How does a small protein hold on to a surface where oily and charged groups lie side by side? Nonpolar side chains favor burial, while polar ones need partners to replace the water they lose. The target here is ribonuclease HI from Hyphomicrobiales, and the site mixes both kinds of chemistry across its helices and neighboring strands.

The target sequence: MRIVVHTDGSCLHNPGPGGWGAIVCFWDGDTLIERVELSDADLATTNNKMELSAAIVALQHIRGLPHFHPSTPITIISDSQYVVNGATTWLPNWVRNGWRSSDKKPVKNQDLWKAFEFAAAGLSLAFEWVKGHSGNPDNEAADALARATVERLLARA

The starting binder, an 80-residue minibinder: MKRVYIEAPDPIYYRSENGKIFFQAEKDKEGRWRAFALILRRGKLRPIPEEIPSDPESAEELKEAGKKIIEKYEKELEEE

Backbone model:
């Protein structure tokens, strides 16, 4: 079995109201066994925070599943260069240098990145970047979920 | 495809039934416990500042602390 997560985040005006979506797909070979939708929205956020939150919550959801084994391959498919580069390149450097950016200031979104570090620890995890709005059906589904969740939040506000 | 490599031997994980509160503990390279609790509230994902034992006598003490945090914050969300 392998797990594929499609994430997307959006934010009106950036900063402003935003939301994220995550589509978690469970595969046995070429057979889709299960598909789970996760989403939330925040009245005051940024694109980068929503993209990163999608990844964190998806991983925490997976970790909490009955009979989940950490060696299960997980791929997160994202159109966010921020999340992909952060998780795969910047995070090891931040841990090593005490969470400082190149200008010696604290890393932006440090609490979320620490949450990601914990969520990803011990997992068989990889990221795959995709170009946004390129017609990838599951990336479009994650985007639609994110936008719908923001719209529902705004309708209640 | 880019891989993420973060070691976490013998981790402890708990998640609330509503999927909004998470507790995780793991050992560092020196064998000391690190723990982290997280709440998703009104779309914001935030660390929970609850006191977590930094030098537990056993993994069971840490598991009990984690379950207590989950129960407390799940109840708080239900009361909102």
């Amino acid at each position: 079995m392998r797990i594929v997560v499609h994430t997307d985040g959006s934010c009106l005006h950036n900063p402003g109201p935003g939301g994220w979506g995550a589509i978690v797909c469970f595969w046995d070979g070429d057979t889709l066994i299960e598909r789970v939708e996760l989403s939330d929205a925040d009245l005051a956020t940024t694109n980068n925070k929503m993209e990163l939150s999608a990844a964190i919550v998806a991983l925490q959801h997976i970790r909490g599943l009955p009979h989940f084994h950490p060696s299960t391959p997980i791929t997160i498919i994202s159109d966010s260069q921020y999340v992909v580069n952060g998780a795969t390149t910047w995070l090891p450097n931040w841990v090593r240098n005490g969470w400082r950016s190149s200008d010696k200031k604290p890393v932006k979104n440090q609490d979320l990145w620490k949450a990601f570090e914990f969520a990803a620890a011990g997992l068989s995890l990889a990221f795959e970047w995709v170009k946004g709005h390129s017609g990838n059906p599951d990336n479009e589904a994650a985007d639609a979920l994110a936008r719908a969740t923001v719209e529902r939040l705004l309708a209640r506000a | 495809m880019k891989r993420v490599y973060i070691e976490a031997p013998d981790p402890i994980y708990y998640r609330s039934e509503n999927g909004k509160i998470f507790f995780q503990a793991e050992k560092d390279k020196e064998g000391r416990w690190r723990a982290f609790a997280l709440i998703l509230r009104r779309g914001k994902l935030r660390p929970i500042p609850e006191e977590i034992p930094s030098d537990p006598e056993s993994a069971e003490e840490l598991k009990e602390a984690g379950k207590k945090i989950i129960e407390k914050y799940e109840k708080e969300l239900e009361e909102e």

Each design makes one edit to the parent sequence, the best binder up to that point, and is compared with it. All structures and changes in binding are computed, and none is measured.

Problem. The binder's Phe22, on its third strand, rests against the target's Gln60. What does F22K do?

Solution. Predicted binding is much weaker, and the model cannot place the binder with confidence. Lysine trades a broad ring for a flexible, charged chain, which probably covers Gln60 poorly.

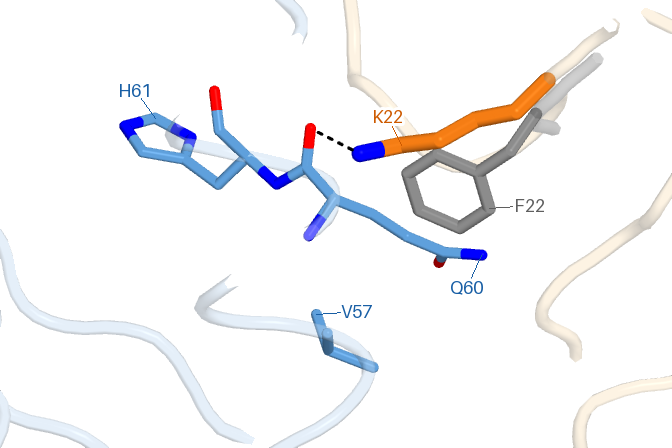
F22K near the target's Val57, Gln60 and His61, with the old side chain in gray, the new one in orange and target residues in blue. Here and below, any dashes link polar atoms that lie close in one sampled model; the text follows the consensus of the predictions, so the two can differ.

Problem. Tyr13, on the binder's second strand, lies against the target's Arg63. How does Y13D fare?

Solution. It is a poorer predicted binder. Asp13 forms a salt bridge with Arg63, while the binder's Arg15 shifts its hydrogen bonds from the target's His61 to Gln60. The charge pair apparently does not make up for the lost ring and this rearrangement.

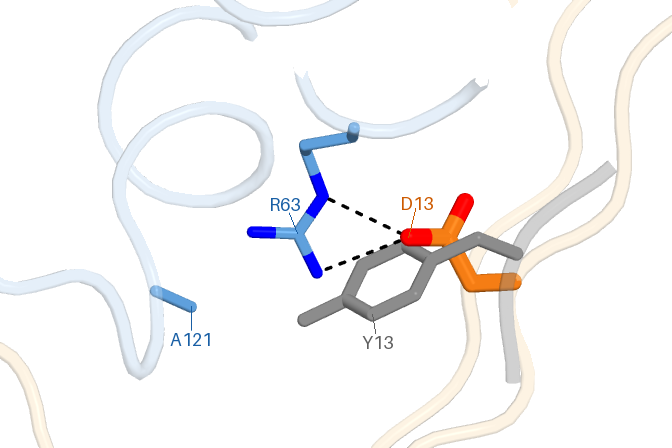
Y13D with the target's Arg63 and Ala121.

Problem. What if the binder's ring against the target's Gln60 gives way to an aliphatic side chain, in F22L?

Solution. By the model, this design is far less likely to bind, and its placement is uncertain. Since leucine and lysine both fall short, the position seems to need the size or flat face of phenylalanine, beyond simple hydrophobicity.

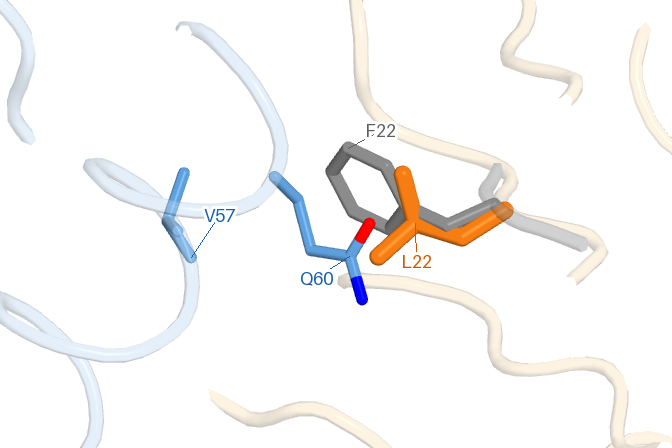
F22L, overlaid on the parent's pose, with the target's Val57 and Gln60.

Problem. Ile6, on the binder's first strand, touches the target's Glu117 and Ala121 and makes a backbone hydrogen bond with Gly122. What follows from I6V?

Solution. Predicted binding is improved, and I6V enters the parent sequence. Val6 has no lasting contact with the target, and the binder's Met1 and Val4 leave the target's Ala126 and Leu125. These losses do not explain the gain, though releasing the first strand may let the rest of the sheet sit better.

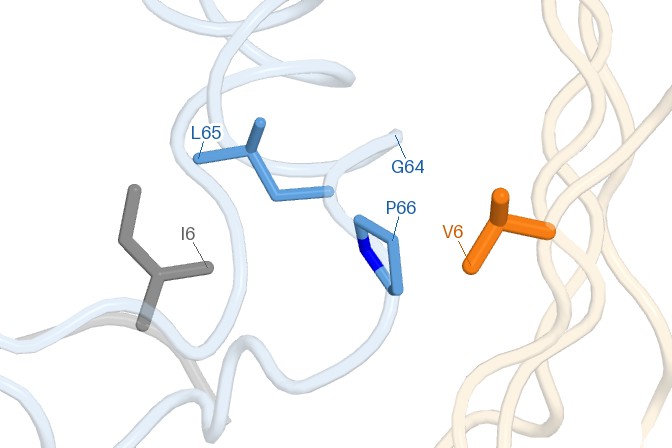
I6V, with the earlier binder overlaid on the new pose, and the target's Gly64, Leu65 and Pro66.

Problem. Arg34, on the binder's fourth strand, now forms a salt bridge with the target's Glu117 and leans on Phe118. How does R34W compare?

Solution. The edit is computed to be strongly unfavorable, and no reliable complex emerges. Tryptophan cannot supply the positive charge that pairs with Glu117, and its rigid rings may also fit badly.

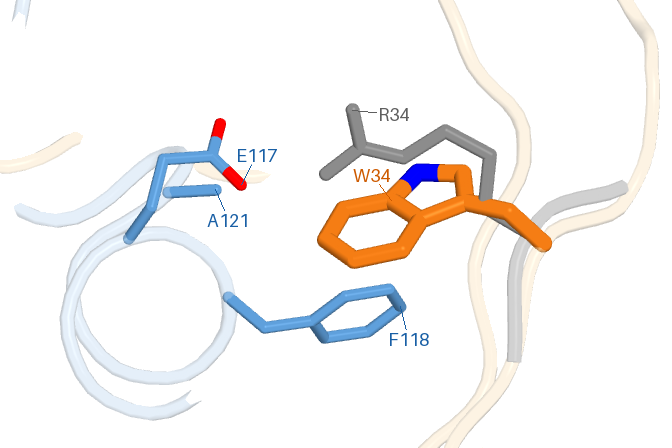
R34W, overlaid on the parent's pose, with the target's Glu117, Phe118 and Ala121.

Problem. Leu38, on the same binder strand, meets the target's Ala115. What is the effect of L38F?

Solution. Predicted binding is greatly reduced, and the binder's position becomes doubtful. Alanine's short side chain lets a partner come close to the helix, so there may be too little room for a ring.

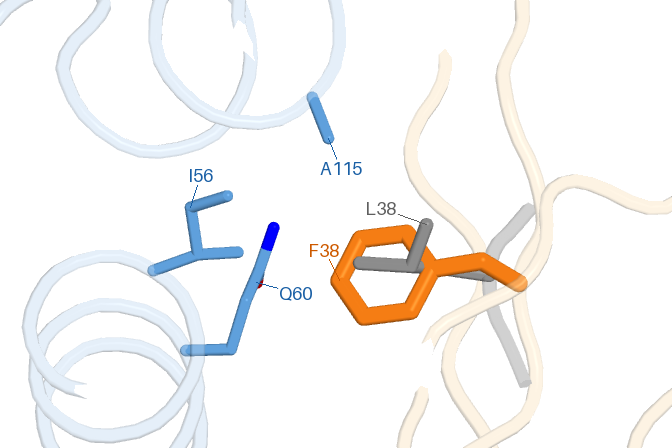
L38F with the target's Ile56, Gln60 and Ala115.

Problem. Pro47, on the binder's fifth strand, sits against the target's Asp111. What happens with P47G?

Solution. The result is a much poorer predicted binder. Gly47 loses touch with the target, and the binder's Gln24 and Arg15 give up contacts with the target's Gln60, His61 and Arg63, while the start of the binder returns to Leu125 and Ala126. Proline probably supplies both a contact surface and backbone stiffness that glycine lacks.

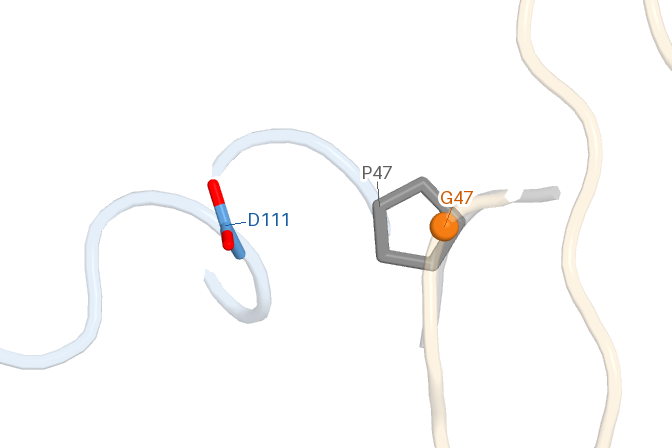
P47G with the target's Asp111.

Problem. The binder's Val6 has no regular partner on the target. What does V6A do?

Solution. Predicted binding is essentially unchanged, so valine stays. Ala6 is also free of lasting contacts, which suggests that either of these smaller side chains serves here.

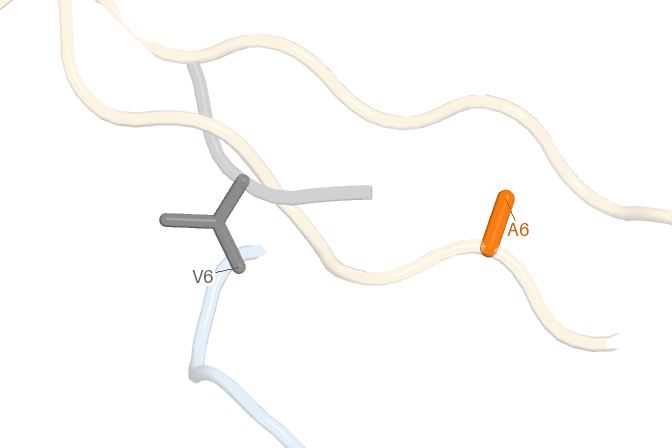
V6A, with the earlier binder overlaid on the new pose and no target residue close enough to draw.

Problem. In the current parent, the binder's Tyr13 both lies against the target's Arg63 and hydrogen bonds to it. How does Y13Q fare?

Solution. Predicted binding is far weaker, with no dependable arrangement of the two proteins. Glutamine can form hydrogen bonds but, like aspartate, has no ring. Both results suggest that an aromatic face suits the flat, charged end of Arg63.

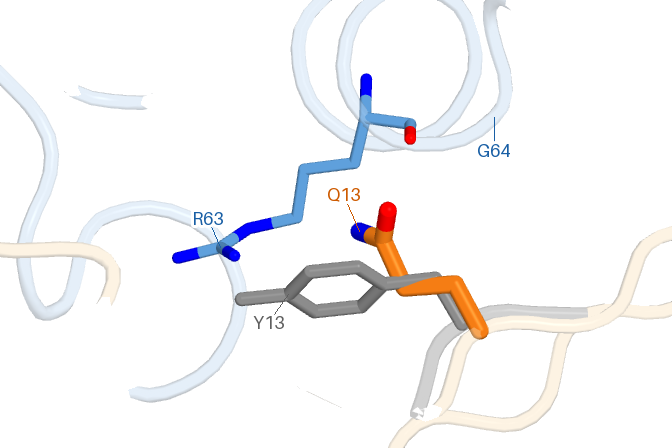
Y13Q, overlaid on the parent's pose, with the target's Arg63 and Gly64.

Problem. The binder's Arg34 pairs with the target's Glu117 and touches Phe118. What does reversing its charge with R34E do?

Solution. The model finds this design much less likely to bind. Glu34 still touches Phe118, but the salt bridge is gone, and the binder's Leu45 loses the target's Ser53. Repulsion from Glu117 is plausible, and together with the tryptophan result, this points to a need for positive charge.

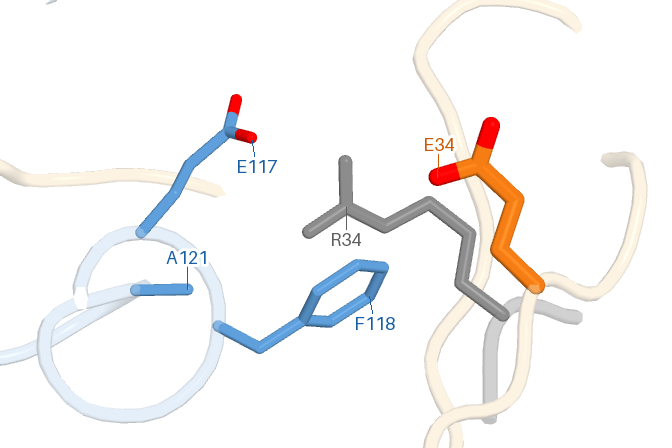
R34E with the target's Glu117, Phe118 and Ala121.

Problem. Phe36, on the binder's fourth strand, covers the target's Ala115 and Phe118. What comes of F36L?

Solution. Predicted binding is much stronger, and F36L joins I6V in the parent sequence. Leu36 keeps both partners, while the binder's Leu45 loses Ser53, so the contacts alone do not explain the gain. The smaller side chain may fit more comfortably against the helix.

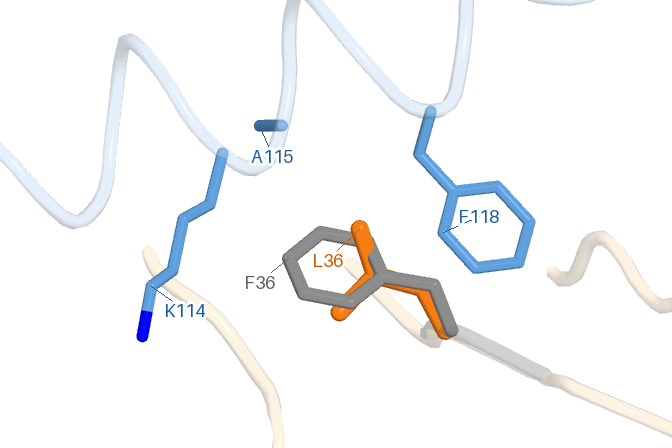
F36L with the target's Lys114, Ala115 and Phe118.

Problem. Pro11, on the binder's second strand, makes no consistent contact with the target. How does P11Y compare?

Solution. It is a better predicted binder, and P11Y is carried forward. Tyr11 hydrogen bonds to the target's Arg63, and the binder's Met1 gains a contact with the target's His61. Tyrosine's length probably lets it reach a partner that proline cannot.

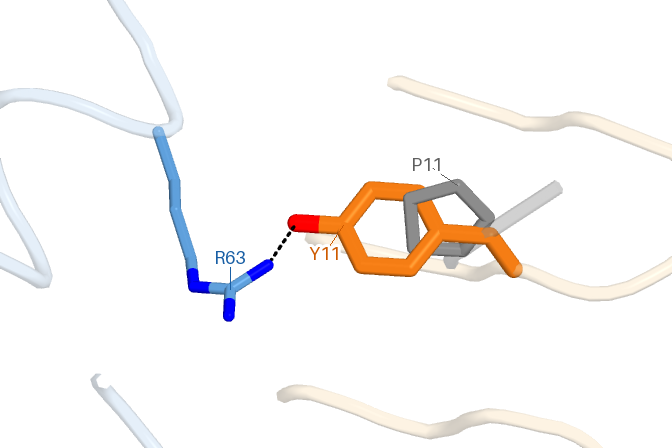
P11Y with the target's Arg63.

Problem. Leu45, on the binder's fifth strand, nestles among the target's Ile56, Val57 and Leu112. What does L45Q do?

Solution. The change is computed to be highly unfavorable, and the model settles on no trustworthy complex. Glutamine is near leucine in size, but its amide would likely find no hydrogen bond partner among these nonpolar side chains.

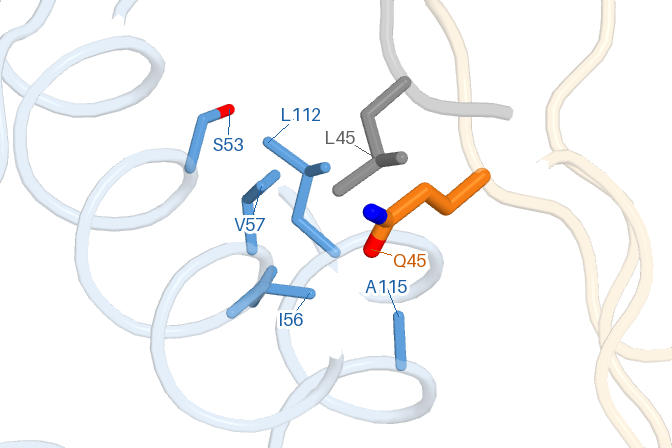
L45Q with the target's Ser53, Ile56, Val57, Leu112 and Ala115.

Problem. Ala8, on the binder's first strand, touches the target's Ala121 in the starting design but now has no stable partner. What is the effect of A8K?

Solution. Predicted binding stays about level, and alanine is retained. Lys8 finds no partner either, and probably remains in water. The binder's Met1 loses the target's His61, which suggests that this contact matters little.

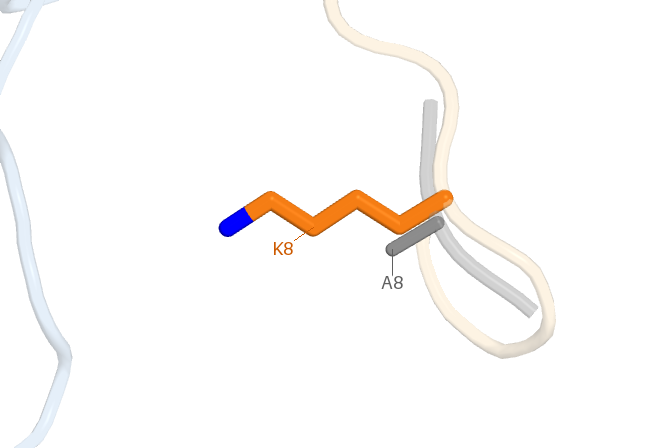
A8K, with no target residue close enough to draw.

Problem. Phe23, on the binder's third strand, does not engage the target in any lasting way. What happens with F23Y?

Solution. The design is about as likely to bind as its parent, by the model, and the edit is not kept. Tyr23 also stays clear of the target. Adjacent side chains on a strand point in opposite directions, so this one probably faces away from the interface that Phe22 serves.

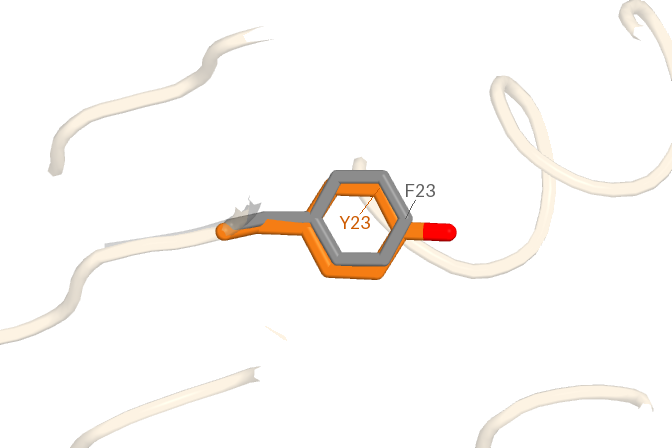
F23Y, with no target residue near enough to show.

Problem. The binder's Leu45 contacts the target's Ile56, Val57 and Leu112. How does the smaller side chain of L45S fare?

Solution. Predicted binding is sharply reduced, and the binder has no well-defined placement. Serine would leave the patch largely uncovered. With polar residues of two sizes both doing poorly, nonpolar surface seems to be the requirement.

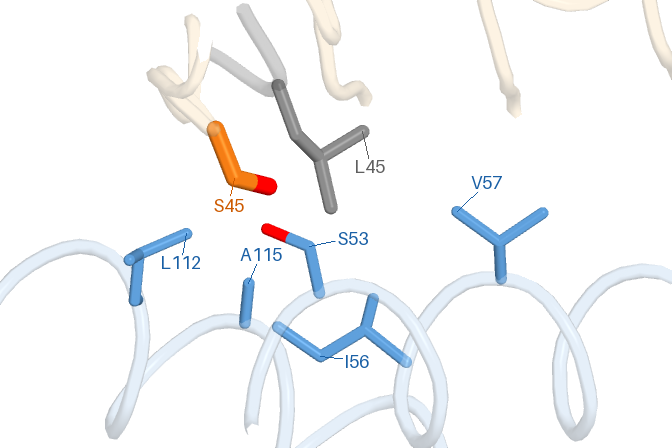
L45S with the target's Ser53, Ile56, Val57, Leu112 and Ala115.

Problem. The binder's Leu38 now touches the target's Gln60 as well as Ala115. What follows from L38D?

Solution. This is a far poorer predicted binder, and the modelled complex is unreliable. Burying a charge between these helices is probably costly. Taken with the phenylalanine result, it suggests that the space suits a nonpolar side chain of moderate size.

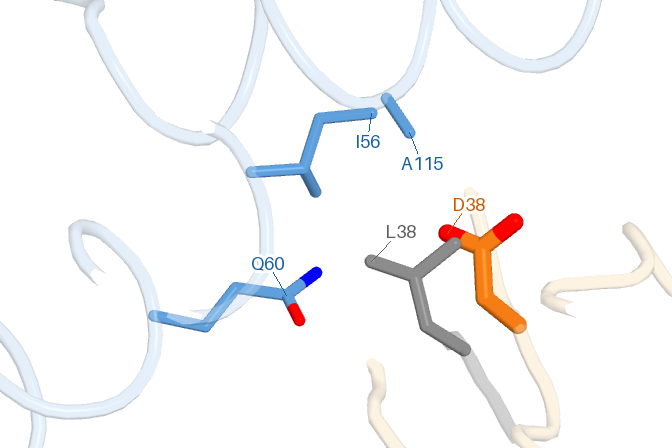
L38D with the target's Ile56, Gln60 and Ala115.

The best design overall carries I6V, P11Y and F36L. Its predicted binding is much stronger than that of the starting binder, and its interface is modelled with confidence.

The final sequence: MKRVYVEAPDYIYYRSENGKIFFQAEKDKEGRWRALALILRRGKLRPIPEEIPSDPESAEELKEAGKKIIEKYEKELEEE

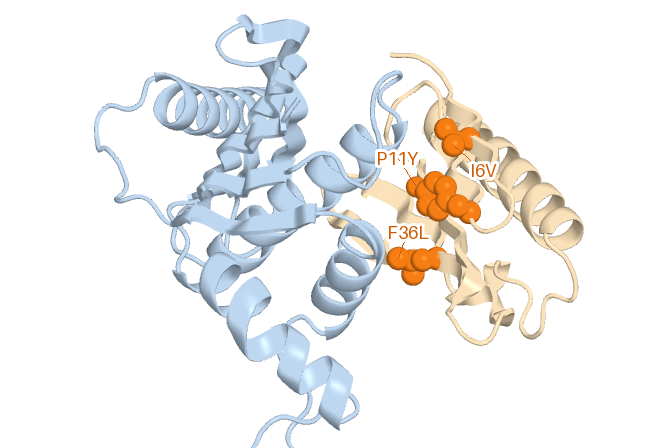
The whole final complex, with the target in pale blue, the binder in pale orange and the side chains that differ from the start as orange spheres.

What, then, does this target want? The predictions favor a sheet that presents leucines to its helices: the binder's Leu45 against Ile56, Val57 and Leu112, Leu38 against Gln60 and Ala115, and Leu36 against Ala115 and Phe118. They favor aromatic rings along the target's Gln60 to Gly64 stretch, supplied by the binder's Phe22 and Tyr13, with Tyr11 adding a hydrogen bond to Arg63. The binder's Arg34 is preferred opposite Glu117, and its Pro47 against Asp111. The binder's Lys20 and Lys44 also pair with the target's Asp40 and Asp42, and its Arg15 and Gln24 add hydrogen bonds, but no edit tests these.

The predictions argue against polar side chains at binder position 45, aspartate at 38, phenylalanine at 36 or 38, glycine at 47, and losing the rings at 13 and 22 or the positive charge at 34. Position 6 does better with a side chain smaller than isoleucine, while 8 and 23 tolerate the edits tried. Throughout, the model appears to favor a good fit over added bulk or a longer list of contacts.